# Substitutions in a minibinder against a clostridial ferredoxin-type protein

Target, a 4Fe-4S ferredoxin-type domain-containing protein from Clostridia: MKIEIDSQWCKGCALCVRACKKGVLTIGGERSRGGYLMPFAKNPGACIGCRMCERSCPDVCISVSRE

Starting minibinder, 79 residues: SSDEDIIAANPELLALYNKHAGELEKVVKGGAKTIDDVKDPFTAINLKVMDEIKDEEETIAMMRLLKKKAEKLVAEANS

The two are predicted to dock like this:
């Protein structure tokens, strides 16, 4: 699974991190345009493709796709 | 892959899209010229979408289309 984060829209709210039951995401990667620490895939191999992170992001910053 | 197809197939979803797209148009017409200017109104709209639509796939399709619309409106306002 490929996980992409939109650095222009992300506000660093961490809702996606909380939504991910498999511990794929954590805060602490790069900073967004607004200066917020963004989520990143610390454990991409654990992703099962449930897309709960996408549905939880009110700013639509996360995209999960097959490689 | 076809967020547009999902929304277009359901008259209720299409009506919601047009309503919220109109809200975004008002924000840009009111002077918003950057993504930063539209972020908060966009978030507020999507929180409504999350309450309005029960189906998860339909919800994300709506929010993705509205984000695409917001980006297009900002780009047009700066051209």
């Amino acid at each position: 699974m490929k996980i992409e984060i939109d650095s222009q829209w992300c506000k660093g709210c961490a809702l996606c991190v909380r939504a991910c039951k498999k511990g794929v995401l954590t805060i602490g990667g790069e900073r967004s345009r607004g200066g917020y620490l963004m989520p990143f895939a610390k454990n991409p191999g654990a992703c099962i493709g449930c897309r709960m992170c996408e549905r939880s992001c009110p700013d639509v910053c996360i995209s999960v796709s097959r490689e | 892959s076809s967020d547009e197809d999902i929304i277009a197939a359901n008259p209720e979803l299409l009506a919601l899209y047009n309503k919220h797209a109109g809200e975004l148009e008002k924000v840009v017409k009111g002077g918003a010229k950057t993504i930063d200017d539209v972020k908060d109104p966009f978030t507020a709209i999507n929180l409504k979408v999350m309450d309005e639509i029960k189906d998860e796939e339909e919800t994300i399709a709506m929010m993705r289309l509205l984000k695409k619309k917001a980006e297009k409106l900002v780009a047009e306002a700066n051209s």

The site combined nonpolar surface from target Trp9, Pro58 and Val60 with charged residues, including Asp6, Lys11, Arg33, Glu54, Arg55 and Asp59. The binder faced it with helices 3 and 4.

Every structure was predicted and every binding outcome computed; nothing was measured. All substitutions were in the binder, and each trial was compared with the baseline, the best design up to that point.

## Trial 1

The substitutions were p.Asp36Lys and p.Met63Ile. Asp36 in helix 3 had formed a salt bridge with target Arg33, while Met63 in helix 4 had grazed target Glu54, Arg55, Cys57 and Val60. With both present, predicted binding appeared greatly diminished. No reliable complex emerged. Lysine may have repelled Arg33, but this trial could not separate the two changes.

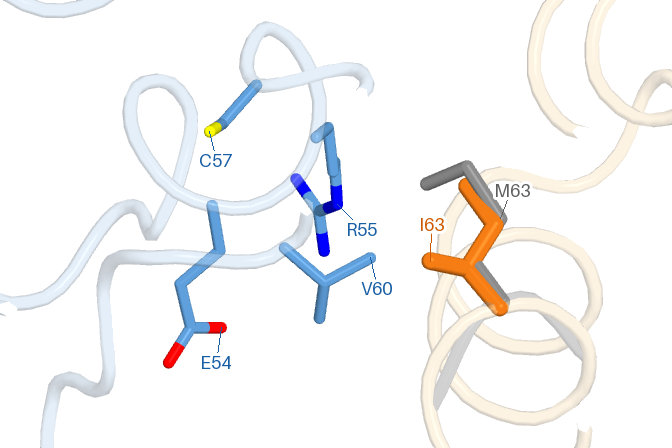
Close-up of p.Met63Ile overlaid on the earlier pose, with the old side chain gray, the new one orange, and target Glu54, Arg55, Cys57 and Val60 blue. In every panel, a dashed line is a polar contact in that particular model; the text goes by what most predictions agree on, which may be fewer bonds.

## Trial 2

In helix 4, p.Glu71Ala replaced a glutamate that lay against target Trp9, hydrogen-bonded to it, and sat near the like-charged target Asp6. With alanine included, the binder was predicted to track the baseline closely. Ala71 made no lasting contact; relief from repulsion perhaps offset the lost interactions. The substitution was not kept.

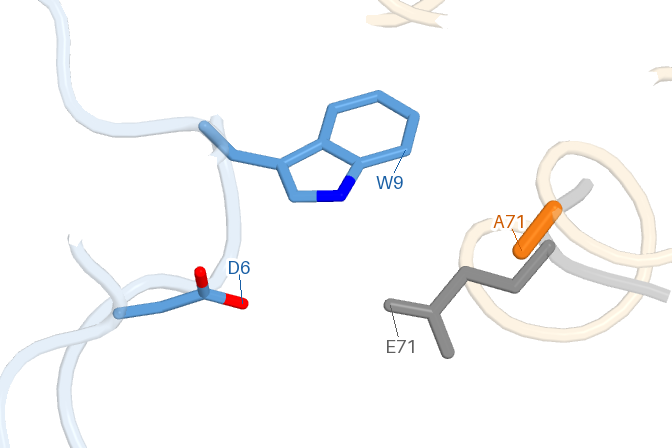
The p.Glu71Ala site with target Asp6 and Trp9.

## Trial 3

Next, p.Glu57Asp shortened a helix 4 residue with no persistent target contact. The computed verdict was neutral, and the baseline stood. Asp57 gained a salt bridge to target Arg55 while binder Ile60 lost its packing against target Glu54, possibly an even trade.

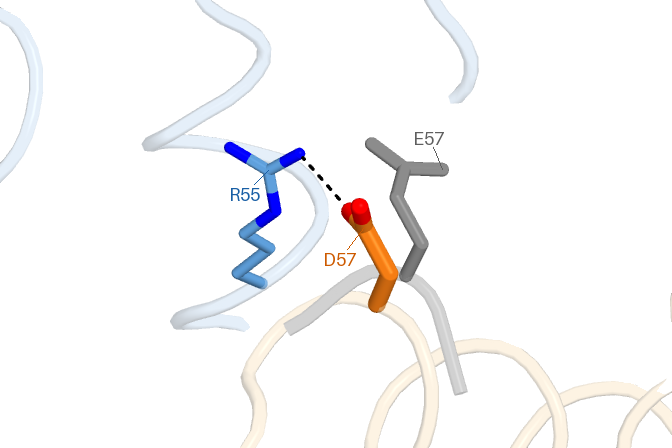
View of p.Glu57Asp with target Arg55.

## Trial 4

Helix 3 received p.Phe42Glu and p.Leu47Ile. Phe42 had rested against target Trp9, Asp59 and Val60, and Leu47 had brushed target Pro58. As a result of the pair, predicted affinity was lost. The binder could not be placed confidently. A carboxylate probably suited this partly nonpolar, partly acidic patch poorly, although Ile47 may have contributed.

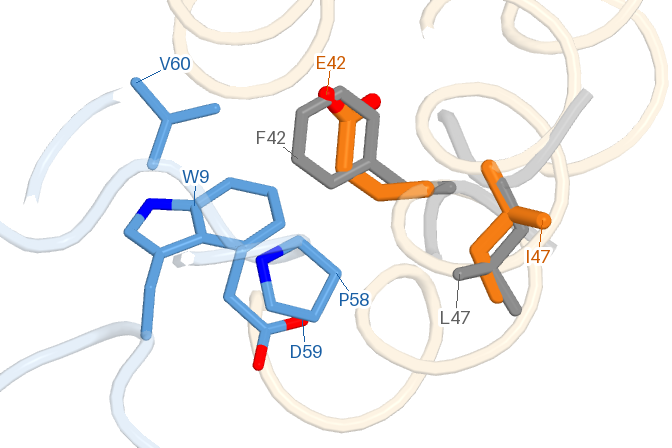
Both p.Phe42Glu and p.Leu47Ile, with target Trp9, Pro58, Asp59 and Val60.

## Trial 5

Here p.Phe42Glu, removing the same aromatic contacts, was paired with p.Glu57Ile, where glutamate had made no stable contact. Modelling suggested much looser binding than the baseline. The pose was again uncertain. Losing Phe42 was the likely common cause in both trials, though neither isolated it.

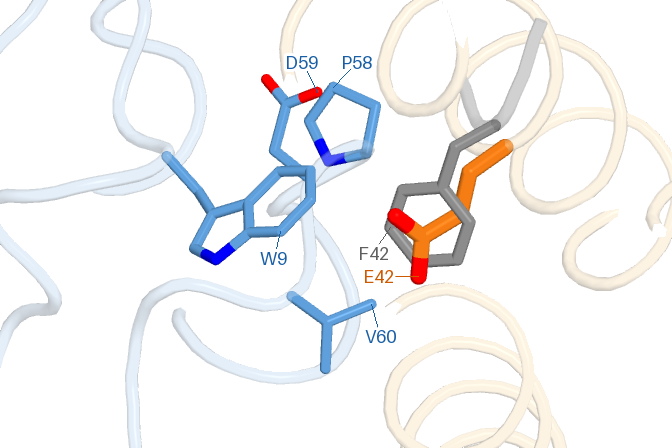
Close-up of p.Phe42Glu with target Trp9, Pro58, Asp59 and Val60.

## Trial 6

Helix 3 took p.Asp40Lys, p.Asn46Glu and p.Met50Phe together. Asp40 had formed a salt bridge with target Lys11; Asn46 and Met50 had leaned on target Pro58, with Asn46 also hydrogen-bonding to its backbone. In their presence, predicted binding appeared sharply diminished, with no dependable pose. Repulsion from Lys11, loss of a hydrogen-bond donor and aromatic crowding were all plausible causes.

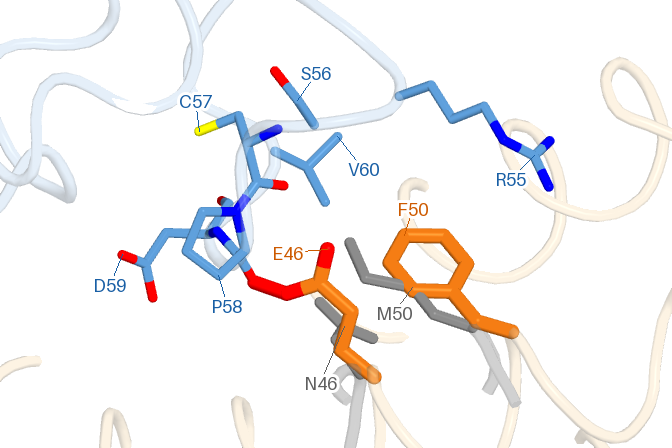
Both p.Asn46Glu and p.Met50Phe, with target Arg55 through Val60.

## Trial 7

On its own, p.Asp36Gln neutralized the partner of target Arg33. As long as it was included, the binder was expected to underperform the baseline. Gln36 only skimmed target Gln8 and Arg33, suggesting that a neutral amide could not stand in for the salt bridge.

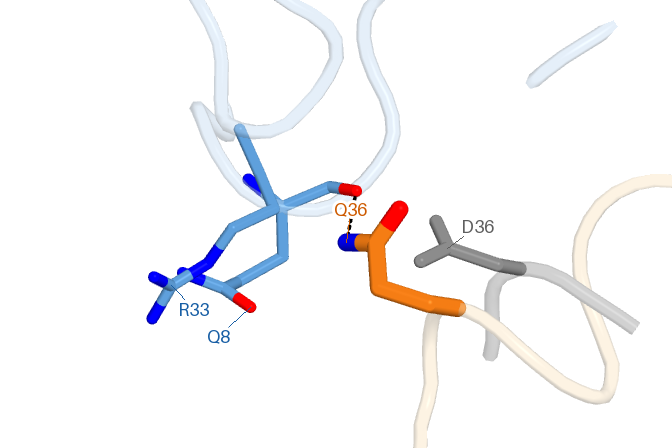
The p.Asp36Gln site with target Gln8 and Arg33.

## Trial 8

In helix 4, p.Lys67Phe replaced a lysine that paired with target Asp6, packed against target Trp9 and Val60, and hydrogen-bonded to the Val60 backbone. The computed verdict was strongly unfavorable. No trustworthy pose remained, probably because a phenyl ring offered neither lysine's charge nor its hydrogen-bond donors.

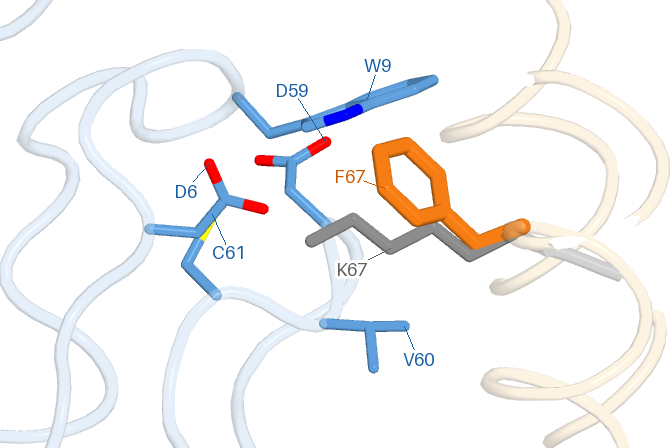
Overlay of p.Lys67Phe on the earlier pose, with target Asp6, Trp9, Asp59, Val60 and Cys61.

## Trial 9

The substitution p.Met50Ile changed a helix 3 residue resting on target Pro58. As a result, predicted affinity was gained, and this design became the baseline. Ile50 kept that contact and added a hydrogen bond from its backbone to target Arg55, though some packing on target Trp9 and Lys11 was lost elsewhere. The shorter, branched side chain may have let the backbone approach more closely.

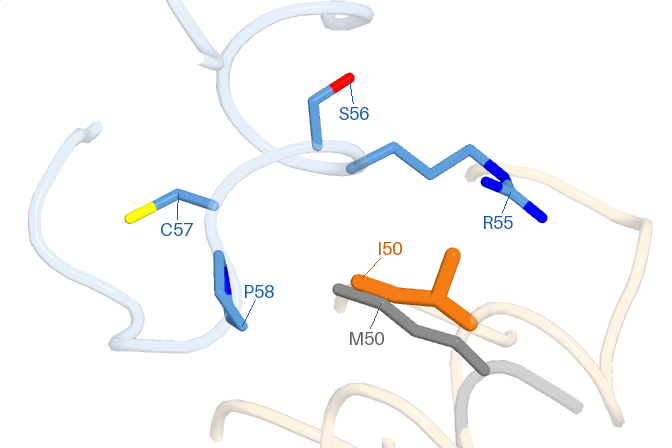
View of p.Met50Ile with target Arg55, Ser56, Cys57 and Pro58.

## Trial 10

In helix 2, p.Gly22Lys added a side chain where glycine had made no target contact. The modelled complex suggested unchanged binding. Lys22 also stayed clear of the target, presumably too distant to matter, and was not retained.

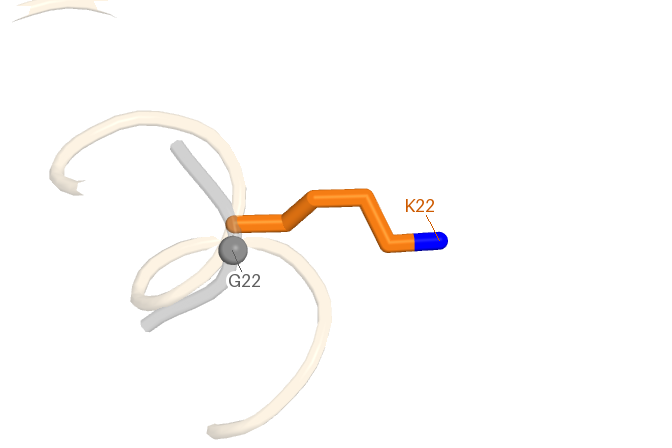
The p.Gly22Lys site, with no target residue close enough to draw.

## Trial 11

This time p.Met63Ile came alone, in a baseline where Met63 lay against target Arg55. In its presence, predicted binding appeared severely diminished. No convincing complex formed. Isoleucine may have lacked methionine's reach and flexibility, which could also have contributed to the result of trial 1.

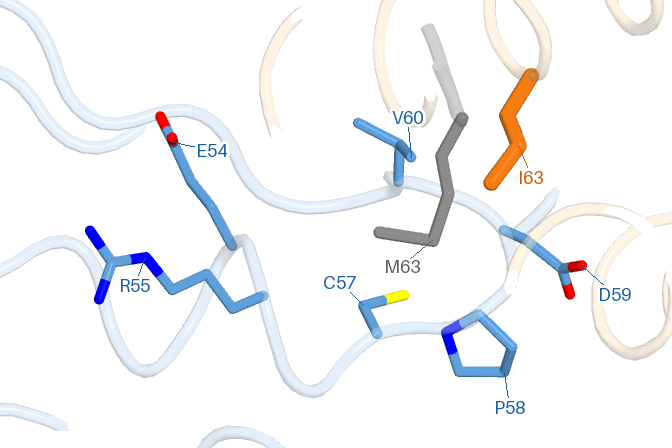
Close-up of p.Met63Ile with target Glu54, Arg55 and Cys57 through Val60.

## Trial 12

The pair was p.Ala15Lys and p.Glu56Lys. Ala15 in helix 2 had been outside the interface, while Glu56 in helix 4 had touched target Met52 and Arg55. With both included, the binder was predicted to outbind the baseline, and both were carried forward. Lys56 hydrogen-bonded to the backbone of target Cys50 and packed against target Cys50, Arg51, Met52 and Arg55. Lys15 made no contact, so the new donor at position 56 was the likelier explanation, though untested alone.

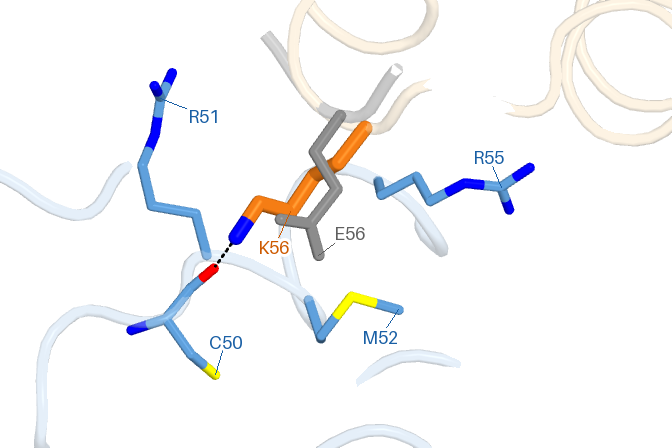
View of p.Glu56Lys with target Cys50, Arg51, Met52 and Arg55.

## Trial 13

Together, p.Asp36Glu and p.Lys67Gln altered the salt-bridge partners of target Arg33 and Asp6, respectively. The computed verdict was heavily unfavorable, and the pose was unresolved. Glutamate preserved a charge whereas glutamine removed one, which pointed toward Lys67, as in trial 8. The longer acid might also have fitted poorly.

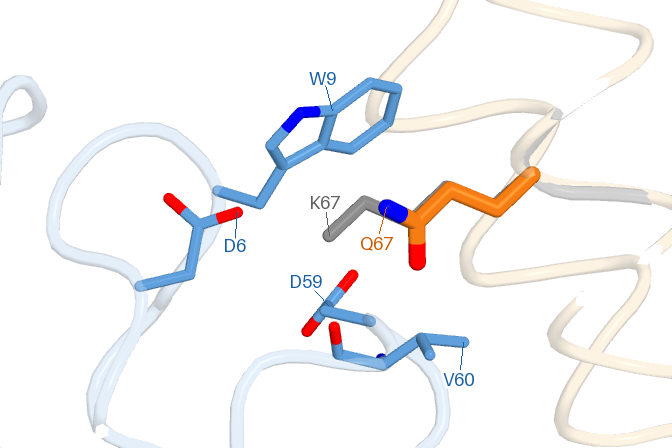
Overlay of p.Lys67Gln on the earlier pose, with target Asp6, Trp9, Asp59 and Val60.

## Trial 14

In helix 2, p.Tyr17Phe removed the hydroxyl from a residue without target contacts. Predicted affinity was neither gained nor lost. Phe17 likewise lay away from the interface, the likely reason, and the baseline kept tyrosine.

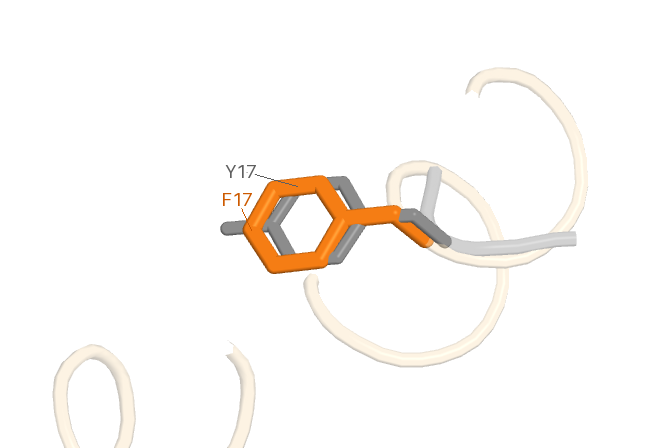
The p.Tyr17Phe site, with no target residue near enough to show.

## Trial 15

In helix 3, p.Lys39Ala trimmed a lysine that touched target Trp9 and hydrogen-bonded to the target Gln8 backbone, close to the like-charged target Arg33. Its own backbone bonded to target Lys11. The modelled complex suggested tighter binding, and Ala39 joined the baseline. It kept only the Lys11 bond, but binder Ile35 now met target Arg33 and binder Val38 regained target Trp9. Less bulk and repulsion probably let the helix settle.

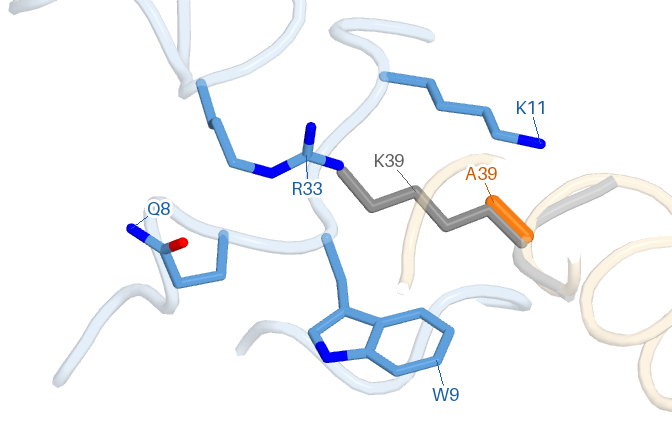
Close-up of p.Lys39Ala with target Gln8, Trp9, Lys11 and Arg33.

## Trial 16

This trial combined p.Ala39Val, p.Lys54Thr and p.Lys56Gln. The Ala39 backbone had bonded to target Lys11, loop residue Lys54 had grazed target Arg55, and Lys56 had engaged target Cys50, Arg51 and Arg55. In the presence of all three substitutions, predicted binding appeared diminished. Val39 packed against target Trp9 and Lys11 but lost the hydrogen bond, while Thr54 and Gln56 reproduced the earlier contacts. The contacts did not clearly explain the decline.

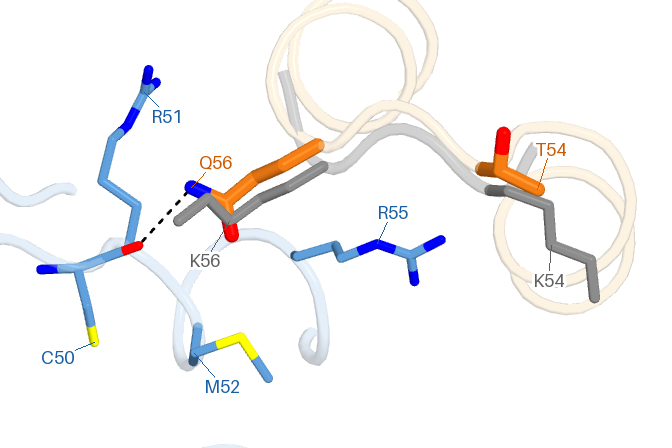
Both p.Lys56Gln and p.Lys54Thr, with target Cys50, Arg51, Met52 and Arg55.

## Trial 17

The substitutions were p.Asp37Glu, p.Asn46Val and p.Lys54Glu. Asp37 in helix 3 had lacked stable contacts, Asn46 had touched and hydrogen-bonded to target Pro58, and Lys54 had brushed target Arg55. With these included, the binder was expected to outbind the baseline, and all were kept.

Val46 lay against target Pro58 and Val60, binder Glu37 made no contact, and binder Glu54 only skimmed Arg55. Packing spread at binder Ile35, Ala39 and Met63, although hydrogen bonds to target Lys11 and the Ile50 contact with Pro58 disappeared. A better nonpolar fit or more suitable charge near Arg55 could have helped; neither was isolated.

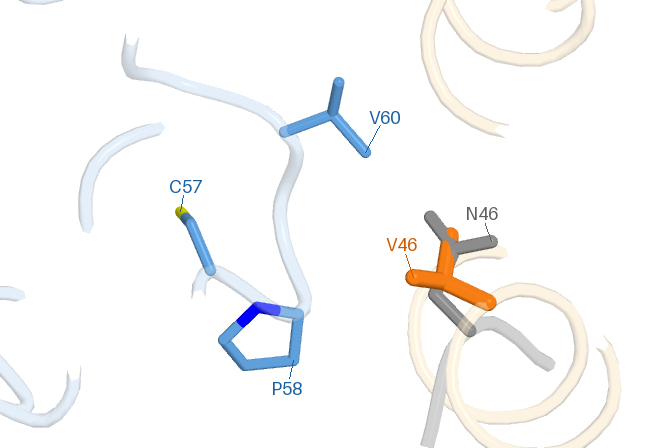
View of p.Asn46Val with target Cys57, Pro58 and Val60.

## Trial 18

In helix 4, p.Ile60Glu replaced a side chain nestled against target Arg51, Glu54 and Arg55. The computed verdict was strongly unfavorable. Glu60 formed a salt bridge with Arg55 but sat near the negative charge of target Glu54. Backbone hydrogen bonds from binder Ile50 and Ile53 to Arg55 vanished, as did the bond from binder Lys56 to target Cys50. Repulsion and these losses apparently outweighed the new ion pair.

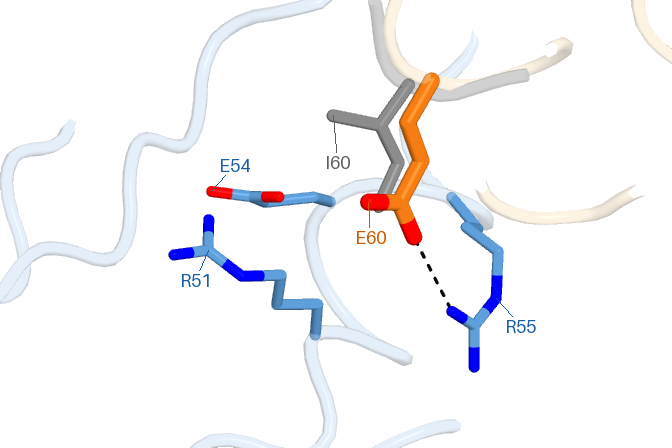
Close-up of p.Ile60Glu with target Arg51, Glu54 and Arg55.

## Final design and the target's preferences

The best design came from trial 17: SSDEDIIAANPELLKLYNKHAGELEKVVKGGAKTIDEVADPFTAIVLKVIDEIEDKEETIAMMRLLKKKAEKLVAEANS

It carried p.Ala15Lys, p.Asp37Glu, p.Lys39Ala, p.Asn46Val, p.Met50Ile, p.Lys54Glu and p.Glu56Lys. Its interface was confidently modelled, and its predicted binding far exceeded that of the starting design.

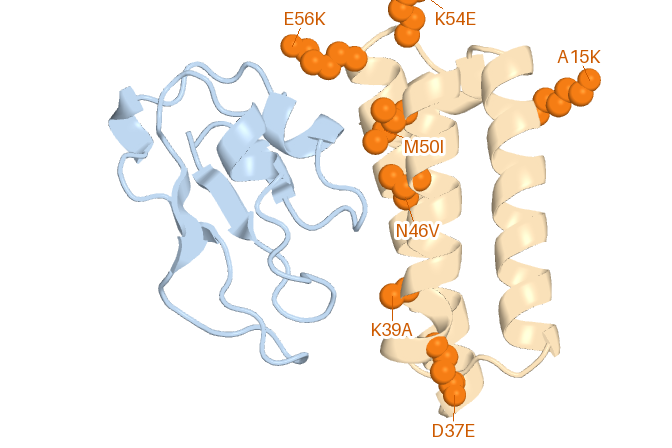
The final complex, with the target pale blue, the binder pale orange, and side chains differing from the start as orange spheres.

The predictions favored a nonpolar binder face over target Trp9, Pro58 and Val60, built from Ile35, Val38, a small Ala39, aromatic Phe42 and Val46. Around it, they favored complementary charges: binder Asp36, Asp40, Arg64 and Lys67 opposite target Arg33, Lys11, Glu54 and Asp6, respectively. Near target Arg55, they preferred nonpolar Ile60, flexible Met63 and backbone hydrogen bonds from Ile50 and Ile53, with a donor at binder position 56 reaching target Cys50. Support for positions 40, 42, 46 and 56 came from combined substitutions, and for 35, 38, 53 and 64 from contacts alone.

The predictions disfavored neutralizing Asp36, replacing Lys67, placing isoleucine at 63, and introducing glutamate at 60 or, probably, 42. An added salt bridge did not by itself improve modelled binding when nearby contacts were lost.